# Substitutions at a nanobody interface with a PqqD family protein

The target was a PqqD family protein from unclassified Bacteroidota; the sequence used may be one domain of a longer protein. The binder was a nanobody of 126 residues, numbered sequentially along the chain shown.

Target sequence: MIDSNLILHKNPYIVSKVIDNDYLLIPIVEETMDMNNIFGISDVGAFIWDNIDGNTSINEIINKVISEYEIDEDIASLDVNEFIKDCFSQNLLNEVSVE

Starting binder sequence: EVQLLESGGGLVQAGDSLRLSCAASGRTFGINAMGWFRQAPGKEREFVAAISRSGGRTYYADSVKGRFTISRDNAKNTVYLQMNSLKPEDTAIYYCAAQRLMGSLGADEEEDYDYWGQGTQVTVSS

Predicted starting complex, target first:
């Protein structure tokens, strides 16, 4: 489990765009979009991504997901942690705070 | 967990059409892309088609392009594969696959998918 008190920020070399109703994360390599490594994310994933702003803890994001989607805390926590773990494995996020 | 259940397989003649369905159930919240793979006897499982979360982006293996159409109905958590102009070479077990939350766009490898169905047999006689 990732520490829910962590605050995260996006990798500044990742551009997010909505194209034809799909929410896409696009890496920038040497000042150009890397069209060979585009990620698609779900509606829930997009909501989580949009709330990662360098000022919002993982716990606060979980609470926002509960409120937005009216789902159980266990489900929201699992999905938020899973999404963040996937983002770390793909180098899409960085930690801001150590506590 | 997510369970995927394929249906619509069967025995048909070359030139016929067949429509496969795959219904997702269980923890379907946040399902992202979905796709179809197939495995012929004695061969490795191969990519057939994929569709983005919105349904607006579709991807096909060259061997089926122009003959097969993938679509989805998100209200039913169901993906479809319309297979036209079937050939004996299309004989295989067809597997439904799904990503949750995030994945590579146009994902055409088994490793890109988190959940798999048990498969449905399609047999095309000449």

All structures and all binding outcomes described here were computed by models; none was measured in the laboratory.

## The site and the starting interface

The target site mixes acidic and greasy surface. Its acids include D20, D22, D43, D79, E82 and D86. Its hydrophobic residues include L24, I38, I41, V44, F83 and L92, and the strand residues F39, G40 and I41 offer backbone groups for hydrogen bonding.

In the starting model, all three binder loops touched this surface. In CDR1, binder R27 formed salt bridges with target D79 and E82, F29 rested against V44, Y69 and I71, and N32 reached the backbone of G40. In CDR2, S52, R53, S54 and R57 met the polar stretch from I19 to D22, and R53 also paired with D43. In CDR3, R100 shared D79 and E82 with R27, L101 and M102 covered hydrophobic surface around F83, and G103 and L105 paired backbone to backbone with G40 and I38. Each trial below was compared with the incumbent, the best design up to that point.

## Trial 1: R53H

The first substitution replaced arginine with histidine at binder position 53, in CDR2. It was predicted to be harmless, with no real change in binding, and the starting design remained the incumbent.

R53 had formed a salt bridge with target D43, touched S42 and D43, and hydrogen-bonded through its side chain to the backbone of N21. H53 kept the contact with S42 and D43 but lost the salt bridge and the N21 bond. Elsewhere, binder N32 gained a hydrogen bond to the backbone of S42, and L101 now touched V44. These gains may have offset the losses.

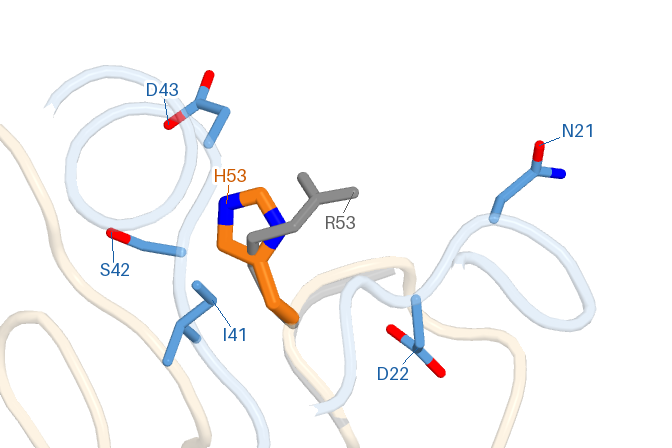
Close-up of R53H, with the old side chain in gray, the new one in orange and target residues including N21, S42 and D43 in blue. Each close-up shows one of several predicted models, with close polar atoms joined by dashes; a bond that most other predictions lack is treated as absent in the text.

## Trial 2: L105T

In CDR3, threonine replaced leucine at position 105. The substitution was predicted to be harmful, and the incumbent stood.

L105 had rested against target L24 and I38 while its backbone paired with that of I38. T105 kept the backbone pairing, added a side-chain hydrogen bond to the backbone of I38, and touched I38 and F39, but it no longer reached L24. The likely reason is that a smaller, partly polar side chain suits this greasy spot less well, even with an extra hydrogen bond.

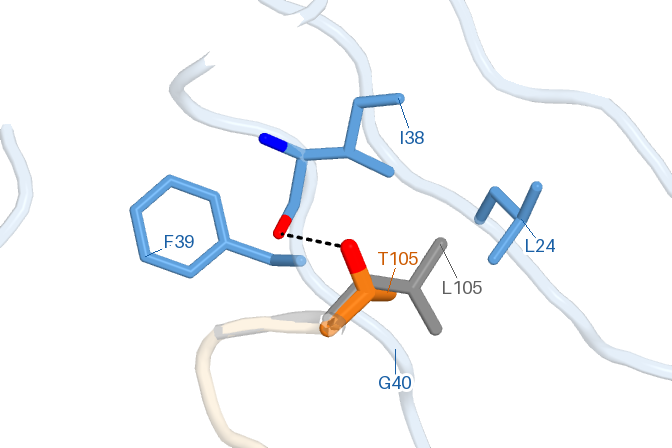
Close-up of L105T with target residues L24, I38, F39 and G40.

## Trial 3: M102T

Threonine was next placed at position 102, also in CDR3, in place of methionine. Here the model predicted a strongly harmful effect, so the substitution was not carried forward.

M102 had been among the most deeply engaged binder residues, lying against target I41, F83, D86, C87 and L92. With T102, the model could not place the binder reliably, so there were no new contacts to interpret. The old ones suggest that a long, hydrophobic side chain was needed here, and threonine is both shorter and more polar.

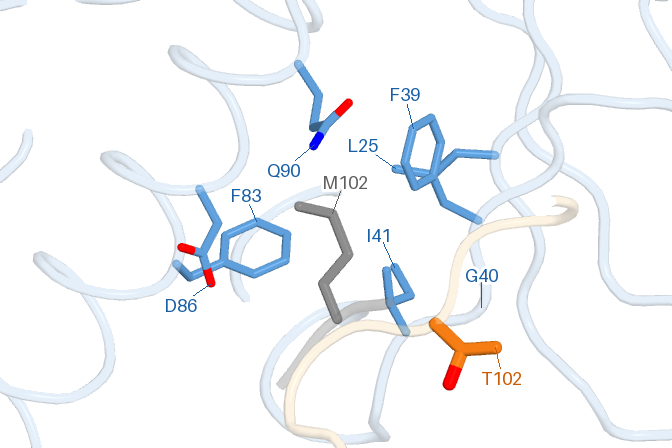
Close-up of M102T, with the variant laid onto the earlier design's pose and target residues including G40, I41, F83 and D86 shown.

## Trial 4: R100G

At position 100, glycine replaced arginine and so removed the whole side chain. This was predicted to be harmless, and the incumbent was kept.

R100 had formed salt bridges with target D79 and E82. G100 had only a marginal contact with S42, and binder L101 lost a backbone hydrogen bond to S42 and its contact with E82. Binder R27 still paired with the same two acids, which may be why the loss was tolerated.

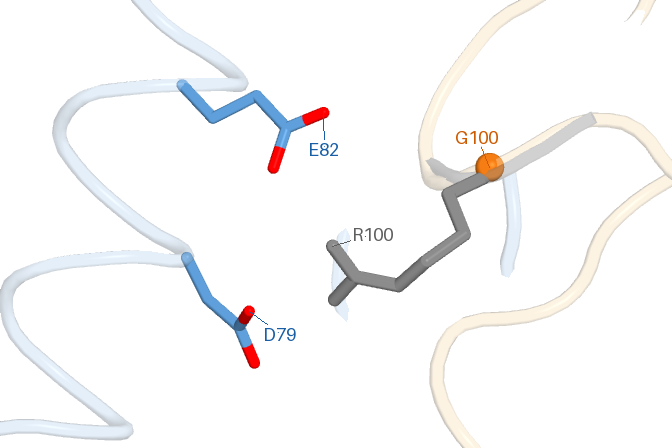
Close-up of R100G with target residues D79 and E82.

## Trial 5: I31Q

Glutamine replaced isoleucine at position 31, in CDR1. The model saw essentially no difference in binding, and the incumbent did not change.

Both I31 and Q31 made only slight contact with target S42, which fits a neutral result: the side chain had little to lose. The neighbours did shift. Binder N32 lost its hydrogen bond to the backbone of G40 and its contact with I41, while R53 came to touch I41 and R100 gained a salt bridge with D86.

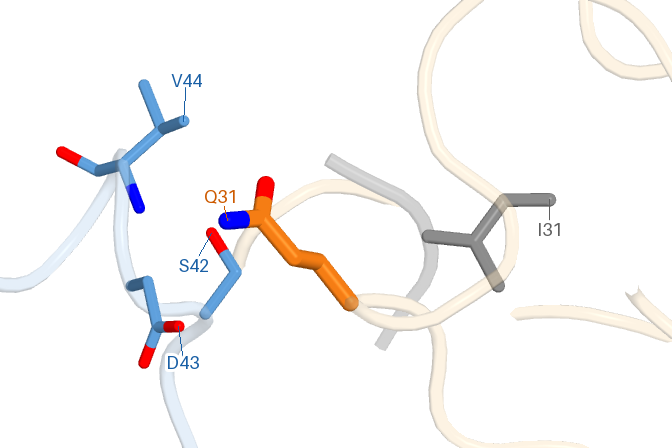
Close-up of I31Q with target residues S42, D43 and V44.

## Trial 6: N32Y

One position along, tyrosine replaced asparagine at position 32. The substitution was predicted to be severely harmful and was dropped.

N32 had hydrogen-bonded through its side chain to the backbone of target G40 and rested against I41. The model gave no dependable placement for Y32, so its contacts could not be read. Tyrosine is much larger than asparagine and aromatic, and its bulk probably did not fit where the compact amide had sat.

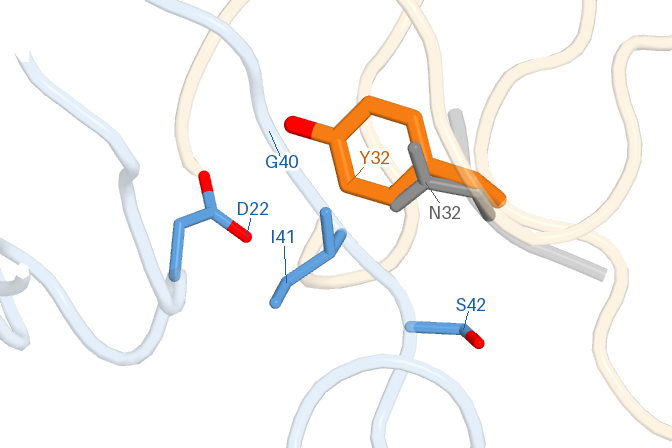
Close-up of N32Y with target residues D22, G40, I41 and S42.

## Trial 7: S54T

In CDR2, threonine replaced serine at position 54, adding a single methyl group. Despite its small size, the change was predicted to be harmful, and the incumbent remained in place.

S54 had touched target N21 and hydrogen-bonded to D22 through both its backbone and its side chain. T54 kept all of this and also touched D22. The contacts therefore do not explain the result.

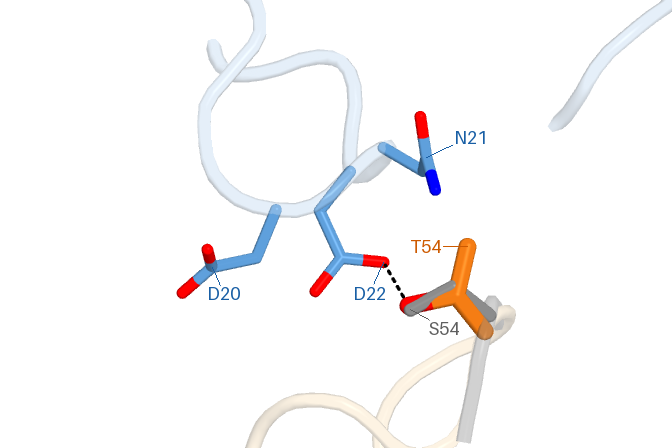
Close-up of S54T with target residues D20, N21 and D22.

## Trial 8: G103Y

Tyrosine replaced glycine at position 103, in CDR3. A strongly harmful effect was predicted, and the substitution was not kept.

G103 had no side chain to offer; its contribution was a backbone-to-backbone hydrogen bond with target G40. With Y103, the model again failed to settle on a trustworthy arrangement. A large aromatic side chain probably could not be accommodated where the two backbones had come together.

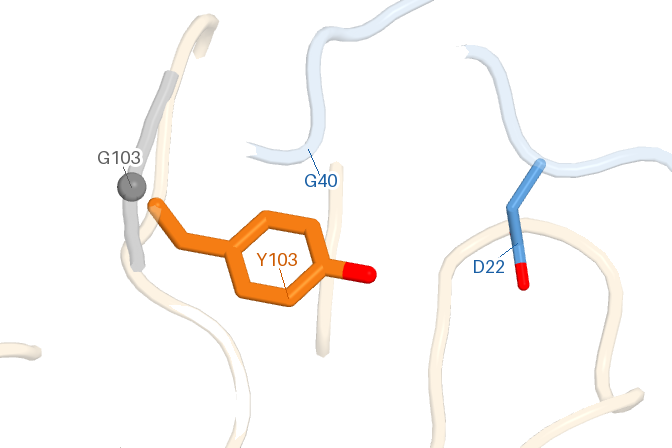
Close-up of G103Y with target residues D22 and G40.

## Trial 9: L105I

Position 105 was revisited with isoleucine in place of leucine. This substitution was predicted to be harmless, leaving the incumbent as it was.

I105 kept the backbone pairing with target I38 and the contact with its side chain, though it lost L24, as T105 had. Isoleucine matches leucine in size and greasiness, which probably explains why it was tolerated when threonine was not.

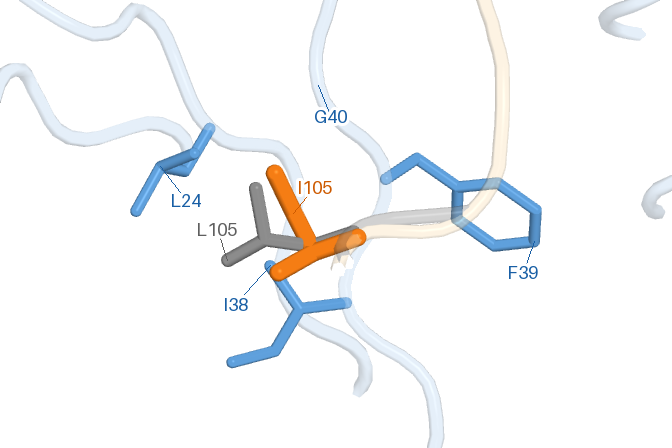
Close-up of L105I with target residues L24, I38, F39 and G40.

## Trial 10: R100V

Position 100 was also revisited, this time with valine in place of arginine. Unlike glycine, valine was predicted to be harmful, and the incumbent held.

The salt bridges from R100 to target D79 and E82 were lost, and V100 made no lasting contact of its own. Binder R27 also lost its salt bridge with E82, though it now touched I75. Since glycine was tolerated, losing the arginine cannot be the whole explanation; a greasy side chain beside two acids may be worse than none.

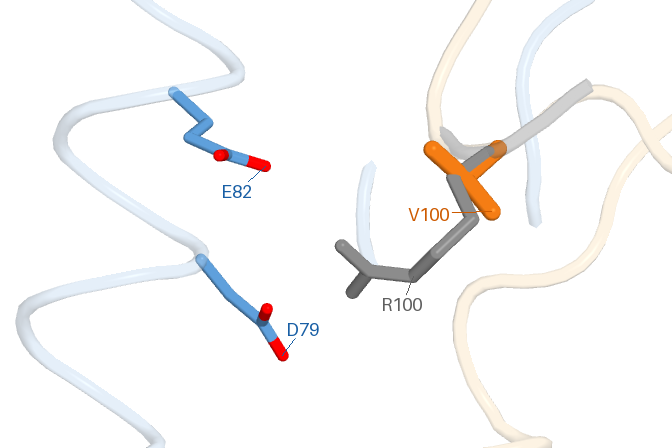
Close-up of R100V with target residues D79 and E82.

## Trial 11: G30S

In CDR1, serine replaced glycine at position 30. The substitution was predicted to be helpful, and the design carrying S30 became the incumbent.

S30 itself made only slight contact with target S42, V44 and D79, much as G30 had with the first two. The clearer change was next door, where binder F29 gained backbone-to-backbone hydrogen bonds with D43 and V44. Against that, R27 lost its salt bridge with E82, and R53 lost its hydrogen bond to the backbone of N21. The new backbone pairing may account for the gain, since the serine side chain did little directly.

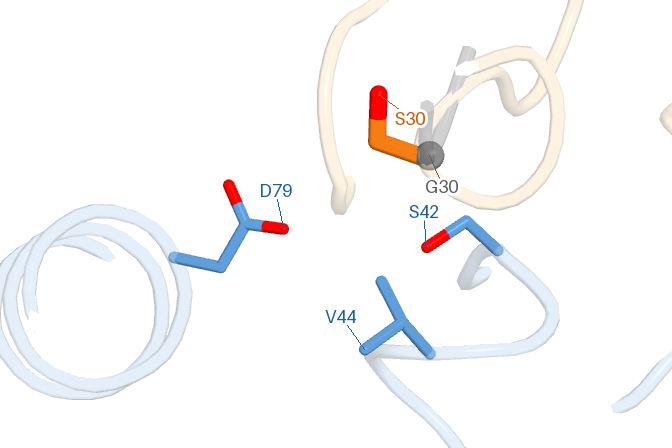
Close-up of G30S with target residues S42, V44 and D79.

## Trial 12: F29N

With S30 in place, asparagine replaced phenylalanine at position 29. This too was predicted to be helpful, and the new design became the incumbent.

F29 had rested against target V44, Y69 and I71. N29 kept only V44 among these, but it preserved both backbone hydrogen bonds with D43 and V44. Binder S30 and L101 now also touched V44, and R53 touched S42. The model evidently did not depend on the aromatic contacts, though the contact list does not show why losing them should improve binding.

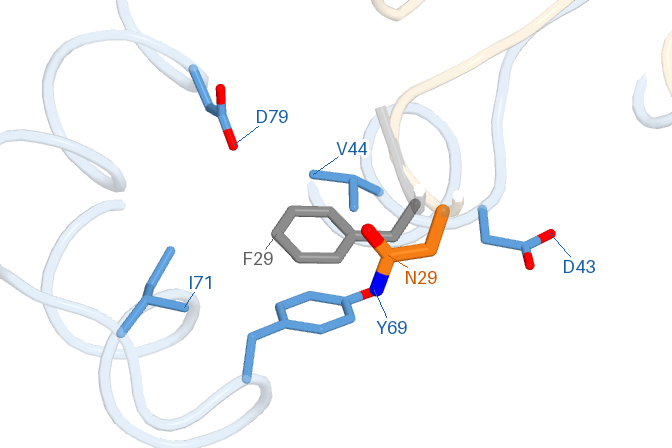
Close-up of F29N with target residues including D43, V44, Y69 and I71.

## Trial 13: S30L and S54R

Two substitutions were made together: leucine for serine at position 30, in CDR1, and arginine for serine at position 54, in CDR2. The pair was predicted to be helpful and was carried forward as the new incumbent.

L30 rested against target V44, as S30 had. R54 kept the contact with N21 and the backbone hydrogen bond to D22, exchanged the serine's side-chain hydrogen bond for contact with D22, and added a salt bridge with D43. The backbones of binder R53 and G56 also gained hydrogen bonds to D22. A greasy residue facing V44 and a positive one near acids both make chemical sense, but the trial cannot say how much either contributed.

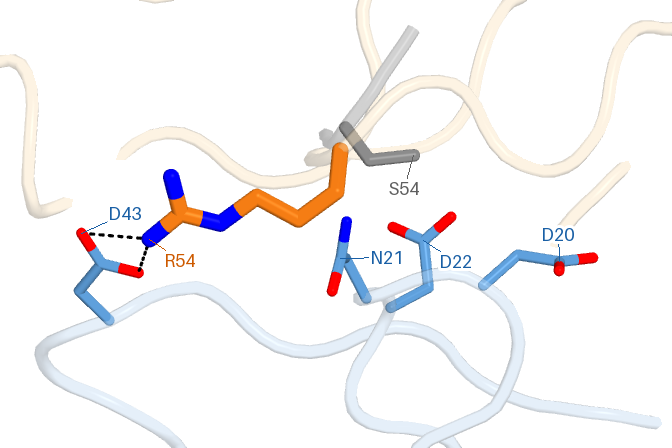
Close-up of S54R with target residues D20, N21, D22 and D43.

## Trial 14: R27S and R100I

Two arginines were then replaced together: R27 with serine and R100 with isoleucine. The pair was predicted to be severely harmful, and the incumbent was retained.

In the incumbent, both arginines had formed salt bridges with target D79. Neither S27 nor I100 made a steady contact, and binder R57, S104 and L105 lost contacts with I38 or F39. The likeliest reading is that D79 was left without a positive partner, although the two effects were not separated.

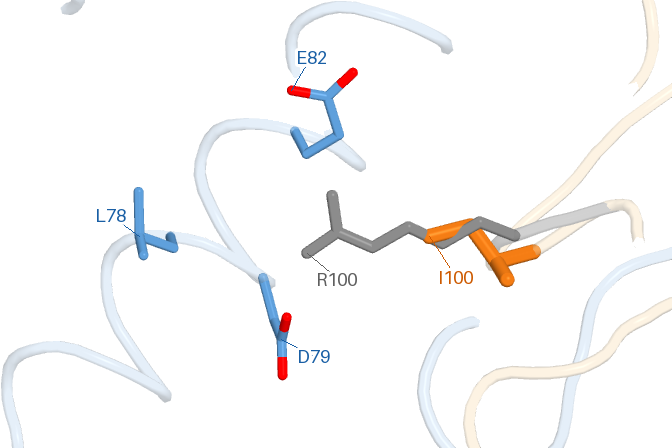
Close-up of R100I with target residues L78, D79 and E82.

## Trial 15: R54M

Methionine replaced the recently introduced arginine at position 54. It was predicted to be harmless, and the incumbent kept its place.

M54 preserved the contacts with target N21 and D22 and the backbone hydrogen bond to D22, losing only the salt bridge with D43. Binder R53 still paired with D43, which may have made a second positive charge dispensable.

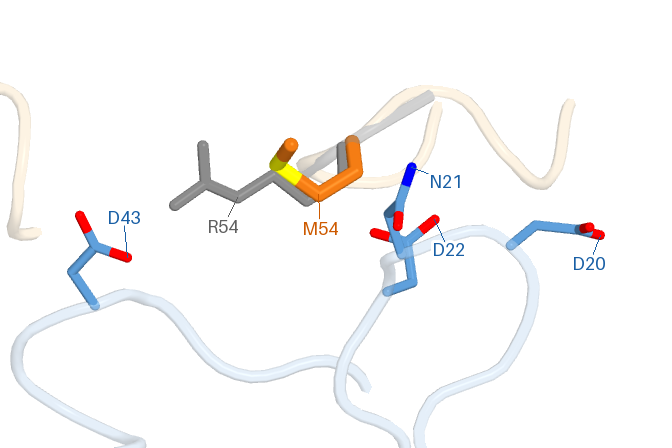
Close-up of R54M with target residues D20, N21, D22 and D43.

## Trial 16: N29S

Finally, serine replaced asparagine at position 29. The predicted effect was neutral, so N29 stayed.

S29 lost the side-chain contact with target V44 but kept the backbone pairing with D43 and V44 and added a backbone hydrogen bond to S42. This suggests that the backbone did most of the work at this position and that a small polar side chain was enough.

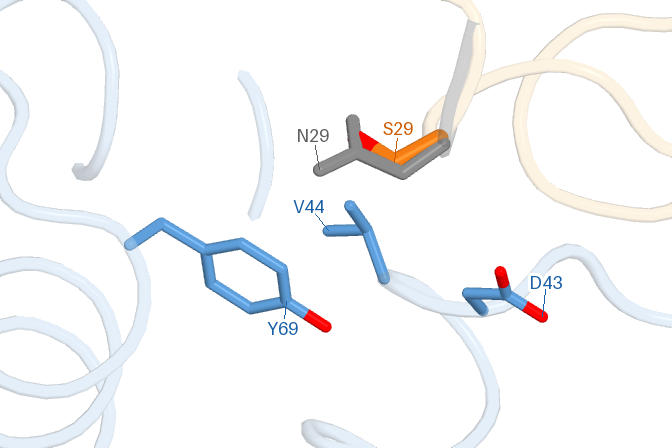
Close-up of N29S with target residues D43, V44 and Y69.

## The final design

The best design overall was the one from trial 13, carrying F29N, G30L and S54R relative to the start. Its predicted improvement over the starting design was large, and the model was confident of its interface.

Final binder sequence: EVQLLESGGGLVQAGDSLRLSCAASGRTNLINAMGWFRQAPGKEREFVAAISRRGGRTYYADSVKGRFTISRDNAKNTVYLQMNSLKPEDTAIYYCAAQRLMGSLGADEEEDYDYWGQGTQVTVSS

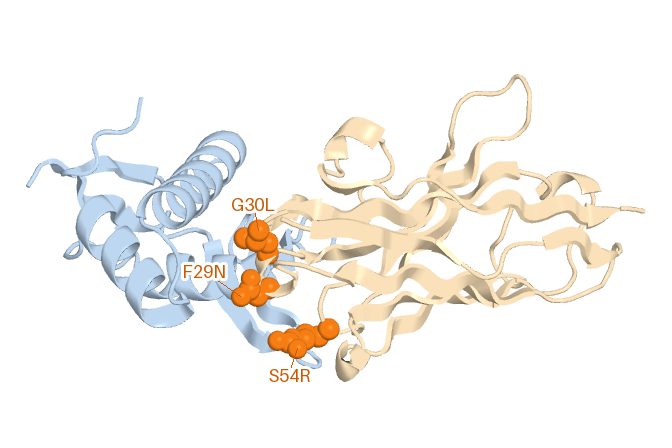
The whole final complex, with the target in pale blue, the binder in pale orange and the side chains that differ from the start as orange spheres.

## What this target wants from a binder

The predictions favor keeping the centre of CDR3 intact. Position 102 called for a long, hydrophobic side chain against target I41, F83, C87 and L92, and threonine failed there. Position 103 favored glycine, whose backbone paired with G40; tyrosine was strongly disfavored. Position 105 accepted leucine or isoleucine against I38, but not threonine. In CDR1, position 32 favored the compact, polar asparagine over tyrosine.

The acids D79 and E82 favored at least one positive partner. Glycine at position 100 was tolerated while R27 remained, valine was not, and replacing both arginines was severely harmful, though R27 was never tested alone. Greasy side chains at position 100 are best avoided.

Around D43 and V44, the predictions favored backbone pairing from position 29 with a small polar side chain, asparagine or serine, rather than phenylalanine. At position 30, serine improved on glycine; leucine was favored only in combination with S54R, so its own value is unproven. Position 54 accepted arginine or methionine in the improved design, while threonine was disfavored in the starting one for no visible reason. Positions 31 and 53 tolerated the single changes tried, which makes them reasonable places to vary, but weak places to expect a gain.